# Editing a nanobody against a DUF3168 domain-containing protein

The starting design was a 119-residue nanobody that met its target, a DUF3168 domain-containing protein, with all three CDR loops and part of its framework.

Target sequence: MSIAAIRQGLGANLGTIRGLRVAETIPDQVNPPQAVVALQSVTYDGALRGGLTTYSFMVTLIVGRASERTAQRILDGYISPGDGAIKNAIESDKTLGGSCYDVRVEAMSSVGSLTIGEVNYLAADFTVTVYGN

Starting nanobody: QVQLVESGGGLVQAGGSLRLSCAASGSISSIIFMGWYRQAPGKQRELVATILSDGNIIYADSVKGRFTISRDNAKNTVYLQMNSLKPEDTAVYYCRHAFYDGSNIFGYWGQGTQVTVSS

Computed backbone of the complex, before any changes:
């Protein structure tokens, strides 16, 4: 089981959402709506057990320019439960293409602006936990 | 745009065999993984078999030794050979395909094909 396979599985689940672009790093040119999948931390087993590793990822969703009236409405669709929602897409295959045991979207942890170059975008972060070995 | 077309499902007696095929059409640059999932009535969709981008193959414990996944890269097609079928294998089988187009990652599900195993 590899971190690359887990990241690709997260990307493939997000990539089922029509119109959403999914990247592994913030690209030179942002094309909203766009999601970026980033590993945050790895928690290895303690002394009591082997064979379980927990991966914490952050999915940053970049919706559109922060000044656009429709950006908040679009963001609400990604946050709300239902078709096209980030949580539903990530959890639609809990094995992430066979790369892990389970995945859970823990929270949408923040909403705010993200400055890339001189442009401010409306963005939201989703905290994702992956259980593997 | 990519479309996935499953075929090969049907009704078979316990102990029999079926071969499922899933052909991907459209513009495909780089395959990340291909696989088969199934969903029985009243149950969640579960992984059956997948071929990962590094070539490693994962099988569900319930099908190991009975099912074999393979691929034909020239035809963008993944196969599932199902032998020694049991009534418990009755489900709708879904093909899944993930690929990278040079910039973005995409994931697609097929429409599903029914497999029914009678005792």
């Amino acid at each position: 089981m590899s971190i690359a396979a887990i990241r690709q599985g997260l990307g493939a689940n997000l990539g089922t959402i029509r119109g959403l672009r999914v990247a592994e790093t913030i690209p030179d040119q942002v094309n909203p709506p766009q999601a970026v999948v980033a590993l945050q931390s790895v928690t290895y087993d303690g002394a009591l057990r082997g064979g379980l590793t927990t991966y914490s990822f952050m999915v940053t969703l970049i919706v559109g320019r922060a000044s656009e009236r429709t950006a908040q409405r679009i963001l609400d669709g990604y946050i709300s439960p239902g078709d096209g929602a980030i949580k539903n897409a990530i959890e639609s295959d809990k094995t992430l293409g066979g790369s892990c045991y389970d995945v859970r979207v823990e929270a949408m942890s923040s909403v705010g602006s993200l400055t890339i170059g001189e442009v401010n975008y409306l963005a939201a972060d989703f905290t994702v936990t992956v259980y593997g070995n | 745009q990519v479309q996935l077309v499953e075929s090969g499902g049907g009704l078979v007696q316990a102990g029999g065999s079926l071969r499922l095929s899933c052909a991907a059409s459209g513009s495909i640059s780089s395959i990340i993984f291909m696989g088969w999932y199934r969903q029985a009535p009243g149950k969640q969709r579960e992984l059956v078999a997948t071929i990962l981008s590094d070539g490693n193959i994962i099988y569900a414990d319930s099908v190991k030794g009975r099912f074999t996944i393979s691929r034909d890269n020239a035809k963008n097609t993944v196969y599932l050979q199902m032998n020694s079928l049991k009534p418990e294998d009755t489900a709708v089988y879904y093909c899944r395909h993930a690929f990278y187009d040079g910039s973005n990652i995409f994931g697609y599900w097929g429409q599903g094909t029914q497999v029914t195993v009678s005792s």

All structures and outcomes here were computed, not measured. Numbering runs sequentially along each chain and follows no antibody scheme.

In CDR1, I32 rested on target Q8, and F33 on target A12 and G97, while S53 of CDR2 hydrogen-bonded to target Q8. Framework residues Y37 and L47 met target D93 and T95, respectively. In CDR3, R96 formed a salt bridge with target D93, and N104, I105 and G107 hydrogen-bonded to the target's backbone. Each mutant was compared with the baseline, the best design up to that point.

## T50Y + G107L

Once T50Y + G107L was introduced, the predicted interaction weakened sharply. T50 in CDR2 had grazed target G97 and G98, and G107 had shared a backbone hydrogen bond with target G15. The mutant could not be placed reliably. Leucine may have crowded the close approach that glycine allowed, although the bulky tyrosine could also have been responsible.

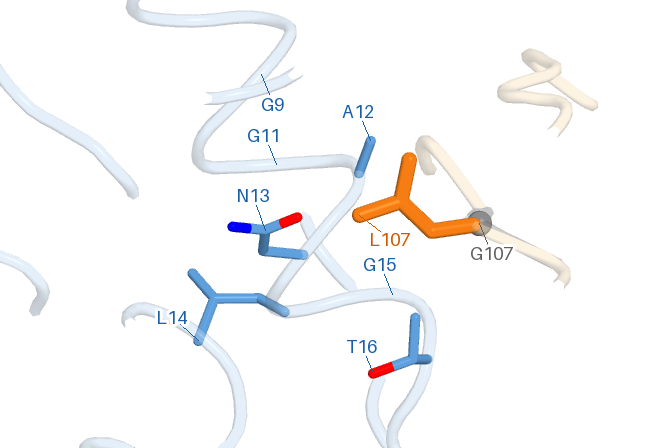
G107L is laid onto the earlier pose, with the old side chain gray, the new one orange, and target residues including A12, G15 and T16 blue. In every panel, a dashed line is a polar contact in that particular model; the description keeps to bonds found in a majority of the models.

## N104P

With N104P, the binder's affinity was expected to fall steeply. N104 had lain against target R21 and hydrogen-bonded to the backbone of target V22, but the mutant had no dependable pose. Proline removes the side-chain amide and restricts the backbone, which may have distorted CDR3 beside this target strand.

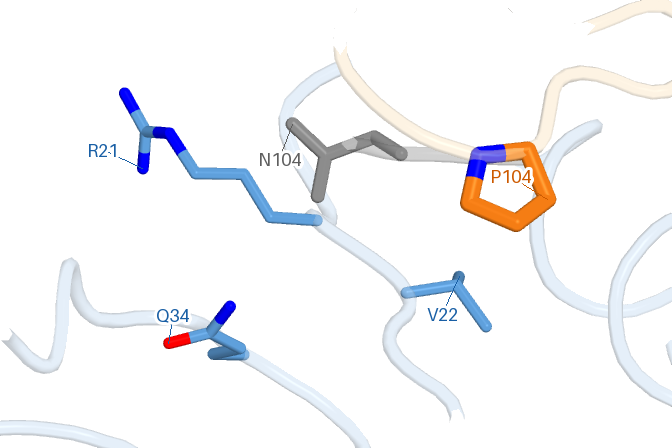
N104P is laid onto the earlier pose beside target R21, V22 and Q34.

## L52V + N104G

The L52V + N104G mutant performed far worse than the baseline in the prediction. L52 in CDR2 had only brushed target G97, whereas N104 had engaged target R21 and V22. No convincing pose emerged. Losing the side chain at 104 was a plausible cause, but neither edit was tested alone.

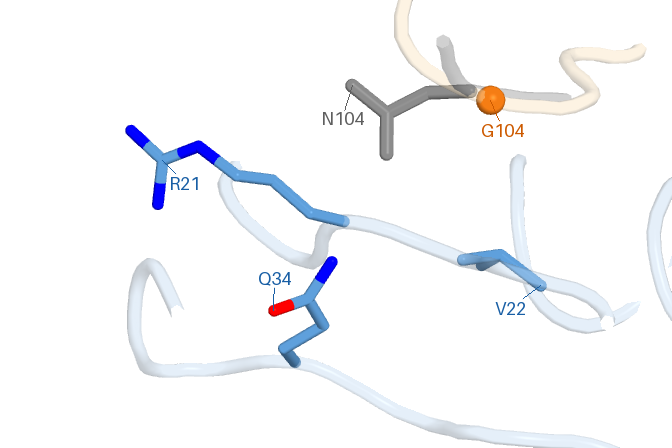
N104G is superimposed on the earlier pose near target R21, V22 and Q34.

## I105V + G107A

Computed affinity following I105V + G107A turned out much lower. I105 had nestled against target G11, A12 and E24 while its backbone paired with target V22, and G107 had bonded to target G15. The mutant's placement was uncertain. Valine may have left a gap, or alanine's methyl group may have pushed the loop off the target helix.

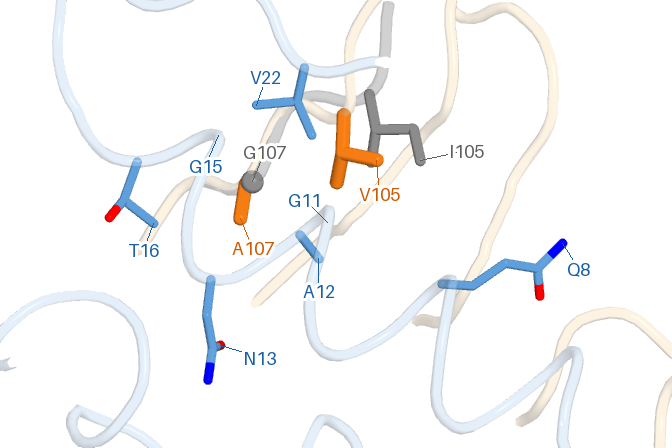
I105V + G107A is laid onto the earlier pose among target residues including G11, A12, G15 and V22.

## L52F

According to the model, L52F probably enhanced recognition of the target. Leucine had skimmed target G97, and phenylalanine kept that light contact while just reaching target A5. Meanwhile, binder S53 lost its hydrogen bond to target Q8. The larger ring may have covered more nonpolar surface, though such faint contacts explained the gain only partly. L52F was carried forward.

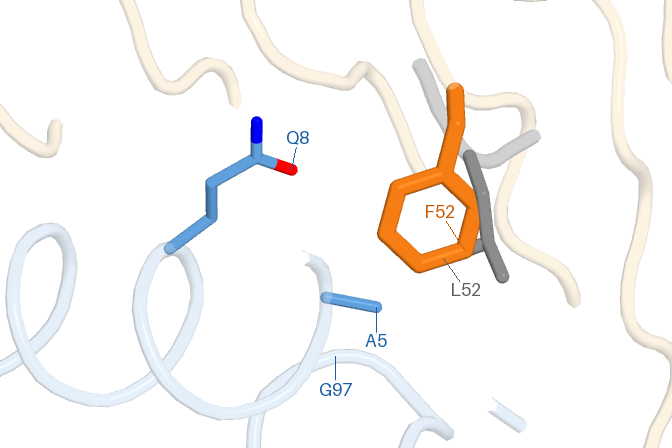
L52F is shown with target A5, Q8 and G97.

## I58V + F99V

With I58V + F99V added, the modelled interaction strengthened. In CDR2, I58 had scarcely reached target G98, whereas V58 settled against it, perhaps because a shorter branch fitted this glycine-rich loop better. Position 99 in CDR3 made no lasting target contact before or after, but an indirect contribution could not be excluded. Both edits joined the baseline.

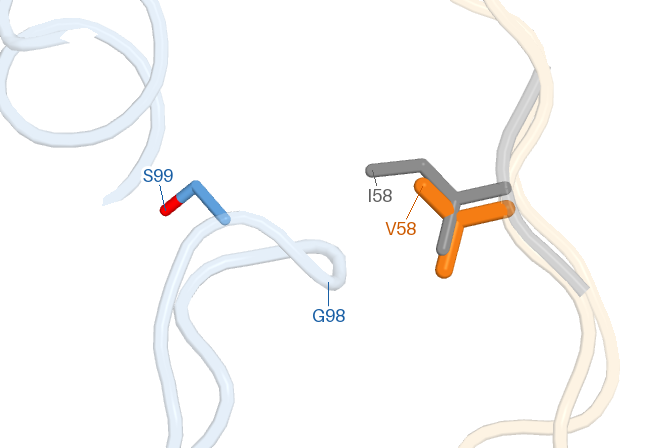
I58V is shown beside target G98 and S99.

## I105V + G107A on the updated baseline

When this baseline carried I105V + G107A, its predicted affinity fell steeply. I105 had been resting on target G11 and E24, and the backbone bonds to target V22 and G15 had been in place. Again the mutant lacked a reliable pose, suggesting that the intervening gains could not compensate for disturbing this stretch of CDR3.

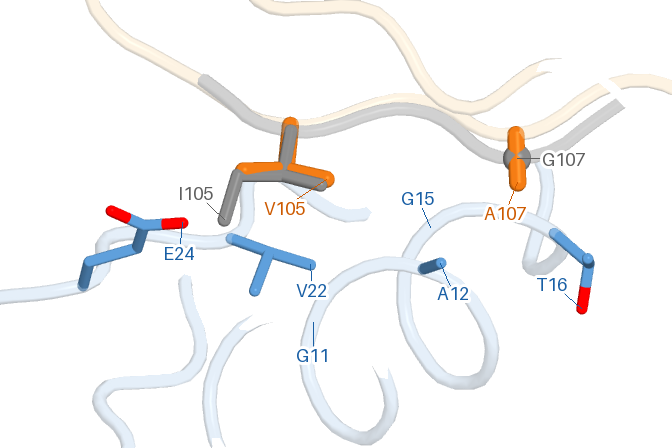
I105V + G107A is shown with target G11, A12, G15, T16, V22 and E24.

## F106Y

The F106Y mutant was predicted to perform about on par with the baseline. This CDR3 ring had lightly touched target G15, and as tyrosine it also brushed target L20. Binder N104 gained a hydrogen bond to target Q34. The added hydroxyl seemed tolerated, but the new contacts brought no clear benefit, and the edit was not kept.

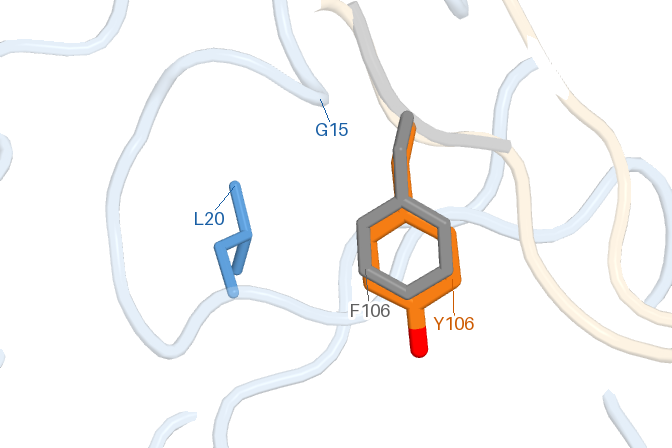
F106Y is shown near target G15 and L20.

## T50I + R96P

Predicted affinity after T50I + R96P came out far lower. In the baseline, T50 now sat against target G97 and hydrogen-bonded to its backbone, while R96 hydrogen-bonded to target N13 and paired with the charge of target D93. Neither replacement side chain could supply those polar interactions, and no trustworthy pose was found. Either edit might have sufficed to cause the loss.

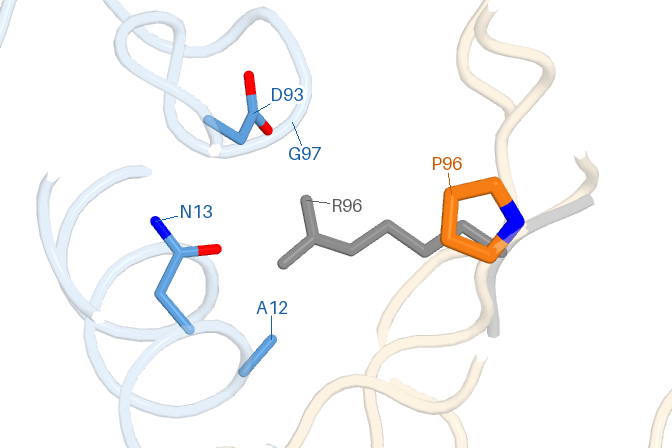
R96P is laid onto the earlier pose beside target A12, N13, D93 and G97.

## S53G

Per the model, S53G probably impaired recognition of the target. S53 no longer held a steady target contact, and glycine made none either, so the contacts did not explain the result. Glycine may have made CDR2 more flexible. The baseline kept its serine.

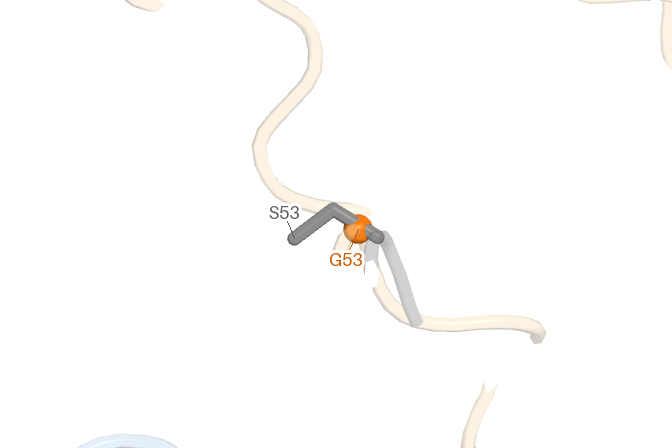
S53G is shown with no target residue close enough to be drawn.

## N104D

Once N104D was introduced, the computed interaction weakened. Aspartate still leaned on target R21 but lost the hydrogen bond to the backbone of target V22. Asparagine's amide can donate a hydrogen bond, whereas a carboxylate cannot, and any attraction to the positive arginine apparently failed to compensate. The edit was dropped.

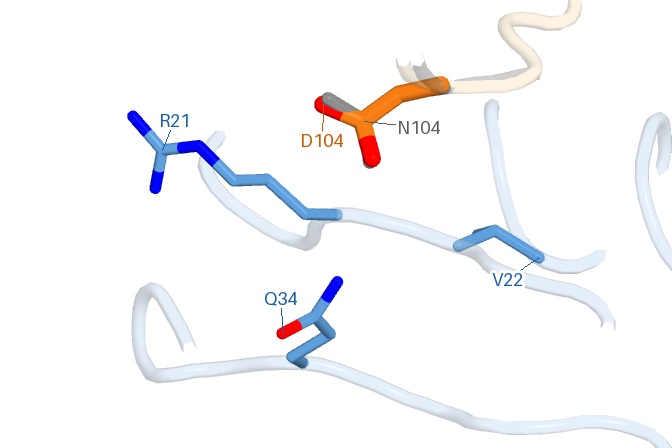
N104D is shown with target R21, V22 and Q34.

## T50I

With T50I alone, affinity was expected to fall sharply. Threonine had both touched target G97 and hydrogen-bonded to its backbone, and the mutant could not be positioned with confidence. Isoleucine is also branched, but it is larger and lacks the hydroxyl. The site therefore seemed to suit a small polar residue, consistent with both earlier mutants that altered T50.

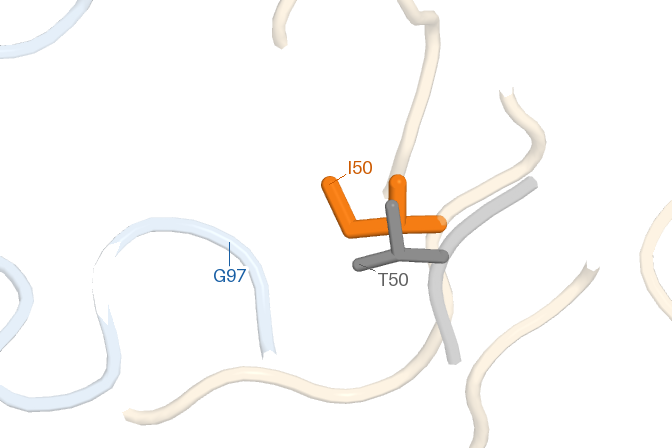
T50I is shown beside target G97.

## I32Y + F33S

The I32Y + F33S mutant fared far worse than the baseline in the model. Y32 stayed against target Q8 and added a hydrogen bond to it, but S33 gave up the ring's contacts with target A12 and G97. Binder T50 and I105 also lost their packing against target G97 and E24, respectively. Binder Y100 gained hydrogen bonds to target Q8 and E24, and packed against the former. Removing the F33 ring may have outweighed these additions, though that edit was not isolated.

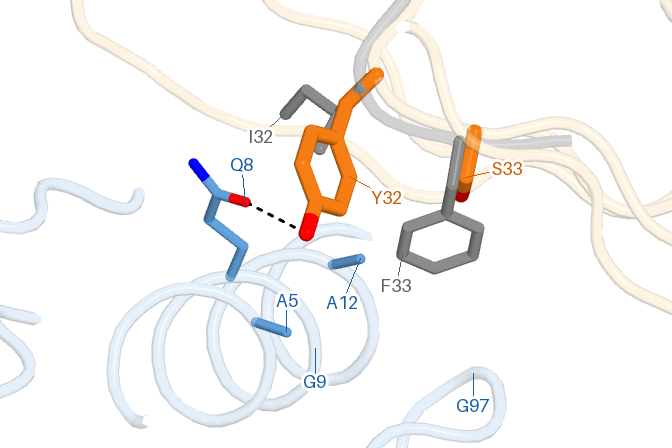
I32Y + F33S is shown with target A5, Q8, G9, A12 and G97.

## S103G

Modelled affinity following S103G turned out higher. Serine at this CDR3 position had grazed target V22, and glycine lightly touched target A23 as well. Nearby, binder Y100 now lay against target E24 and hydrogen-bonded to it. Glycine's backbone freedom may have let the loop settle into a better fit. S103G entered the baseline.

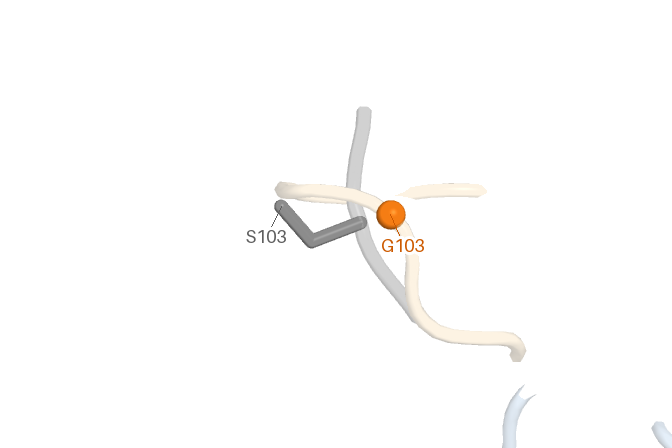
S103G is shown without target residues, none being near enough to draw.

## I32S + N104Y

By the model's estimate, I32S + N104Y probably enhanced recognition of the target. S32 exchanged isoleucine's packing against target Q8 for a hydrogen bond, a reasonable match for glutamine's amide. N104 had by then retained only its contact with target R21, whereas Y104 spread across target R21, V22 and A23 and hydrogen-bonded to target N31. Binder F33 gained packing against target Q8 and G9, and binder I105 against target Q8. The edits' contributions could not be separated, and both were kept.

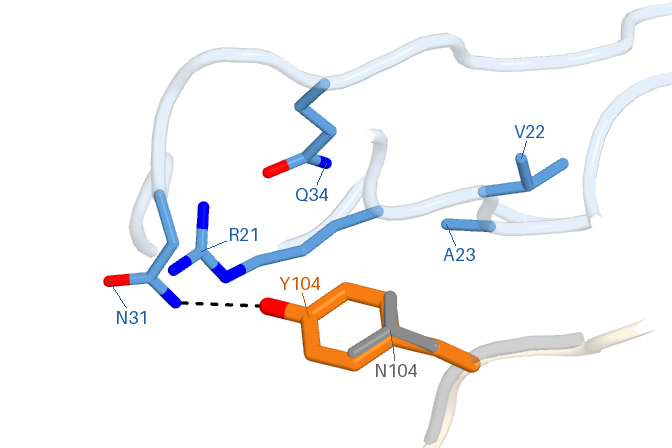
N104Y is shown with target R21, V22, A23, N31 and Q34.

## The final design and what the target favored

The best design carried I32S + L52F + I58V + F99V + S103G + N104Y. It was predicted to bind far better than the starting nanobody, and its interface was modelled with confidence.

Final nanobody: QVQLVESGGGLVQAGGSLRLSCAASGSISSISFMGWYRQAPGKQRELVATIFSDGNIVYADSVKGRFTISRDNAKNTVYLQMNSLKPEDTAVYYCRHAVYDGGYIFGYWGQGTQVTVSS

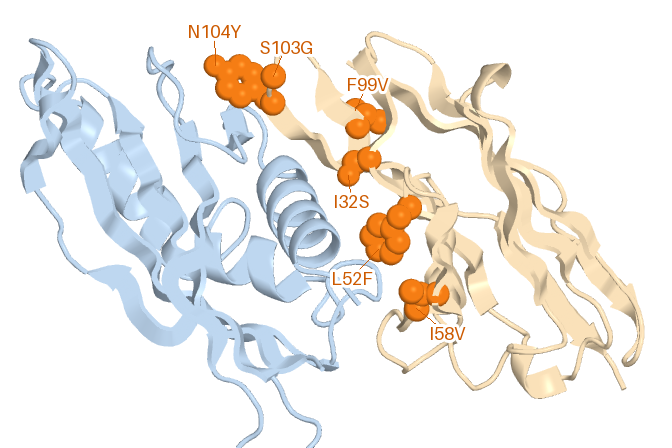
The whole final complex is shown with the target pale blue, the binder pale orange and the side chains that differ from the start as orange spheres.

Along the target's helix, the predictions favored an aromatic F33, a hydrophobic I105 and glycine at binder position 107, with backbone hydrogen bonds to target V22 and G15. Binder R96 supplied a positive charge for target D93, supported by Y37. Mutants that replaced F33, R96, I105 or G107 all fared far worse, though each carried a second edit.

At the target's glycine-rich loop, the predictions favored a small hydrogen-bonding T50, with an aromatic F52 reaching toward target A5. Beside the target strand, they favored glycine at binder position 103 and, at 104, a neutral side chain able to pack and donate a hydrogen bond. Y104, the small polar S32 and the compact V58 each appeared in an improved design, but only as part of a pair.

The predictions argued against larger residues at binder positions 50 and 107, smaller ones at 33 and 105, proline at 96 or 104, aspartate at 104, and glycine at 53 or, less certainly, at 104.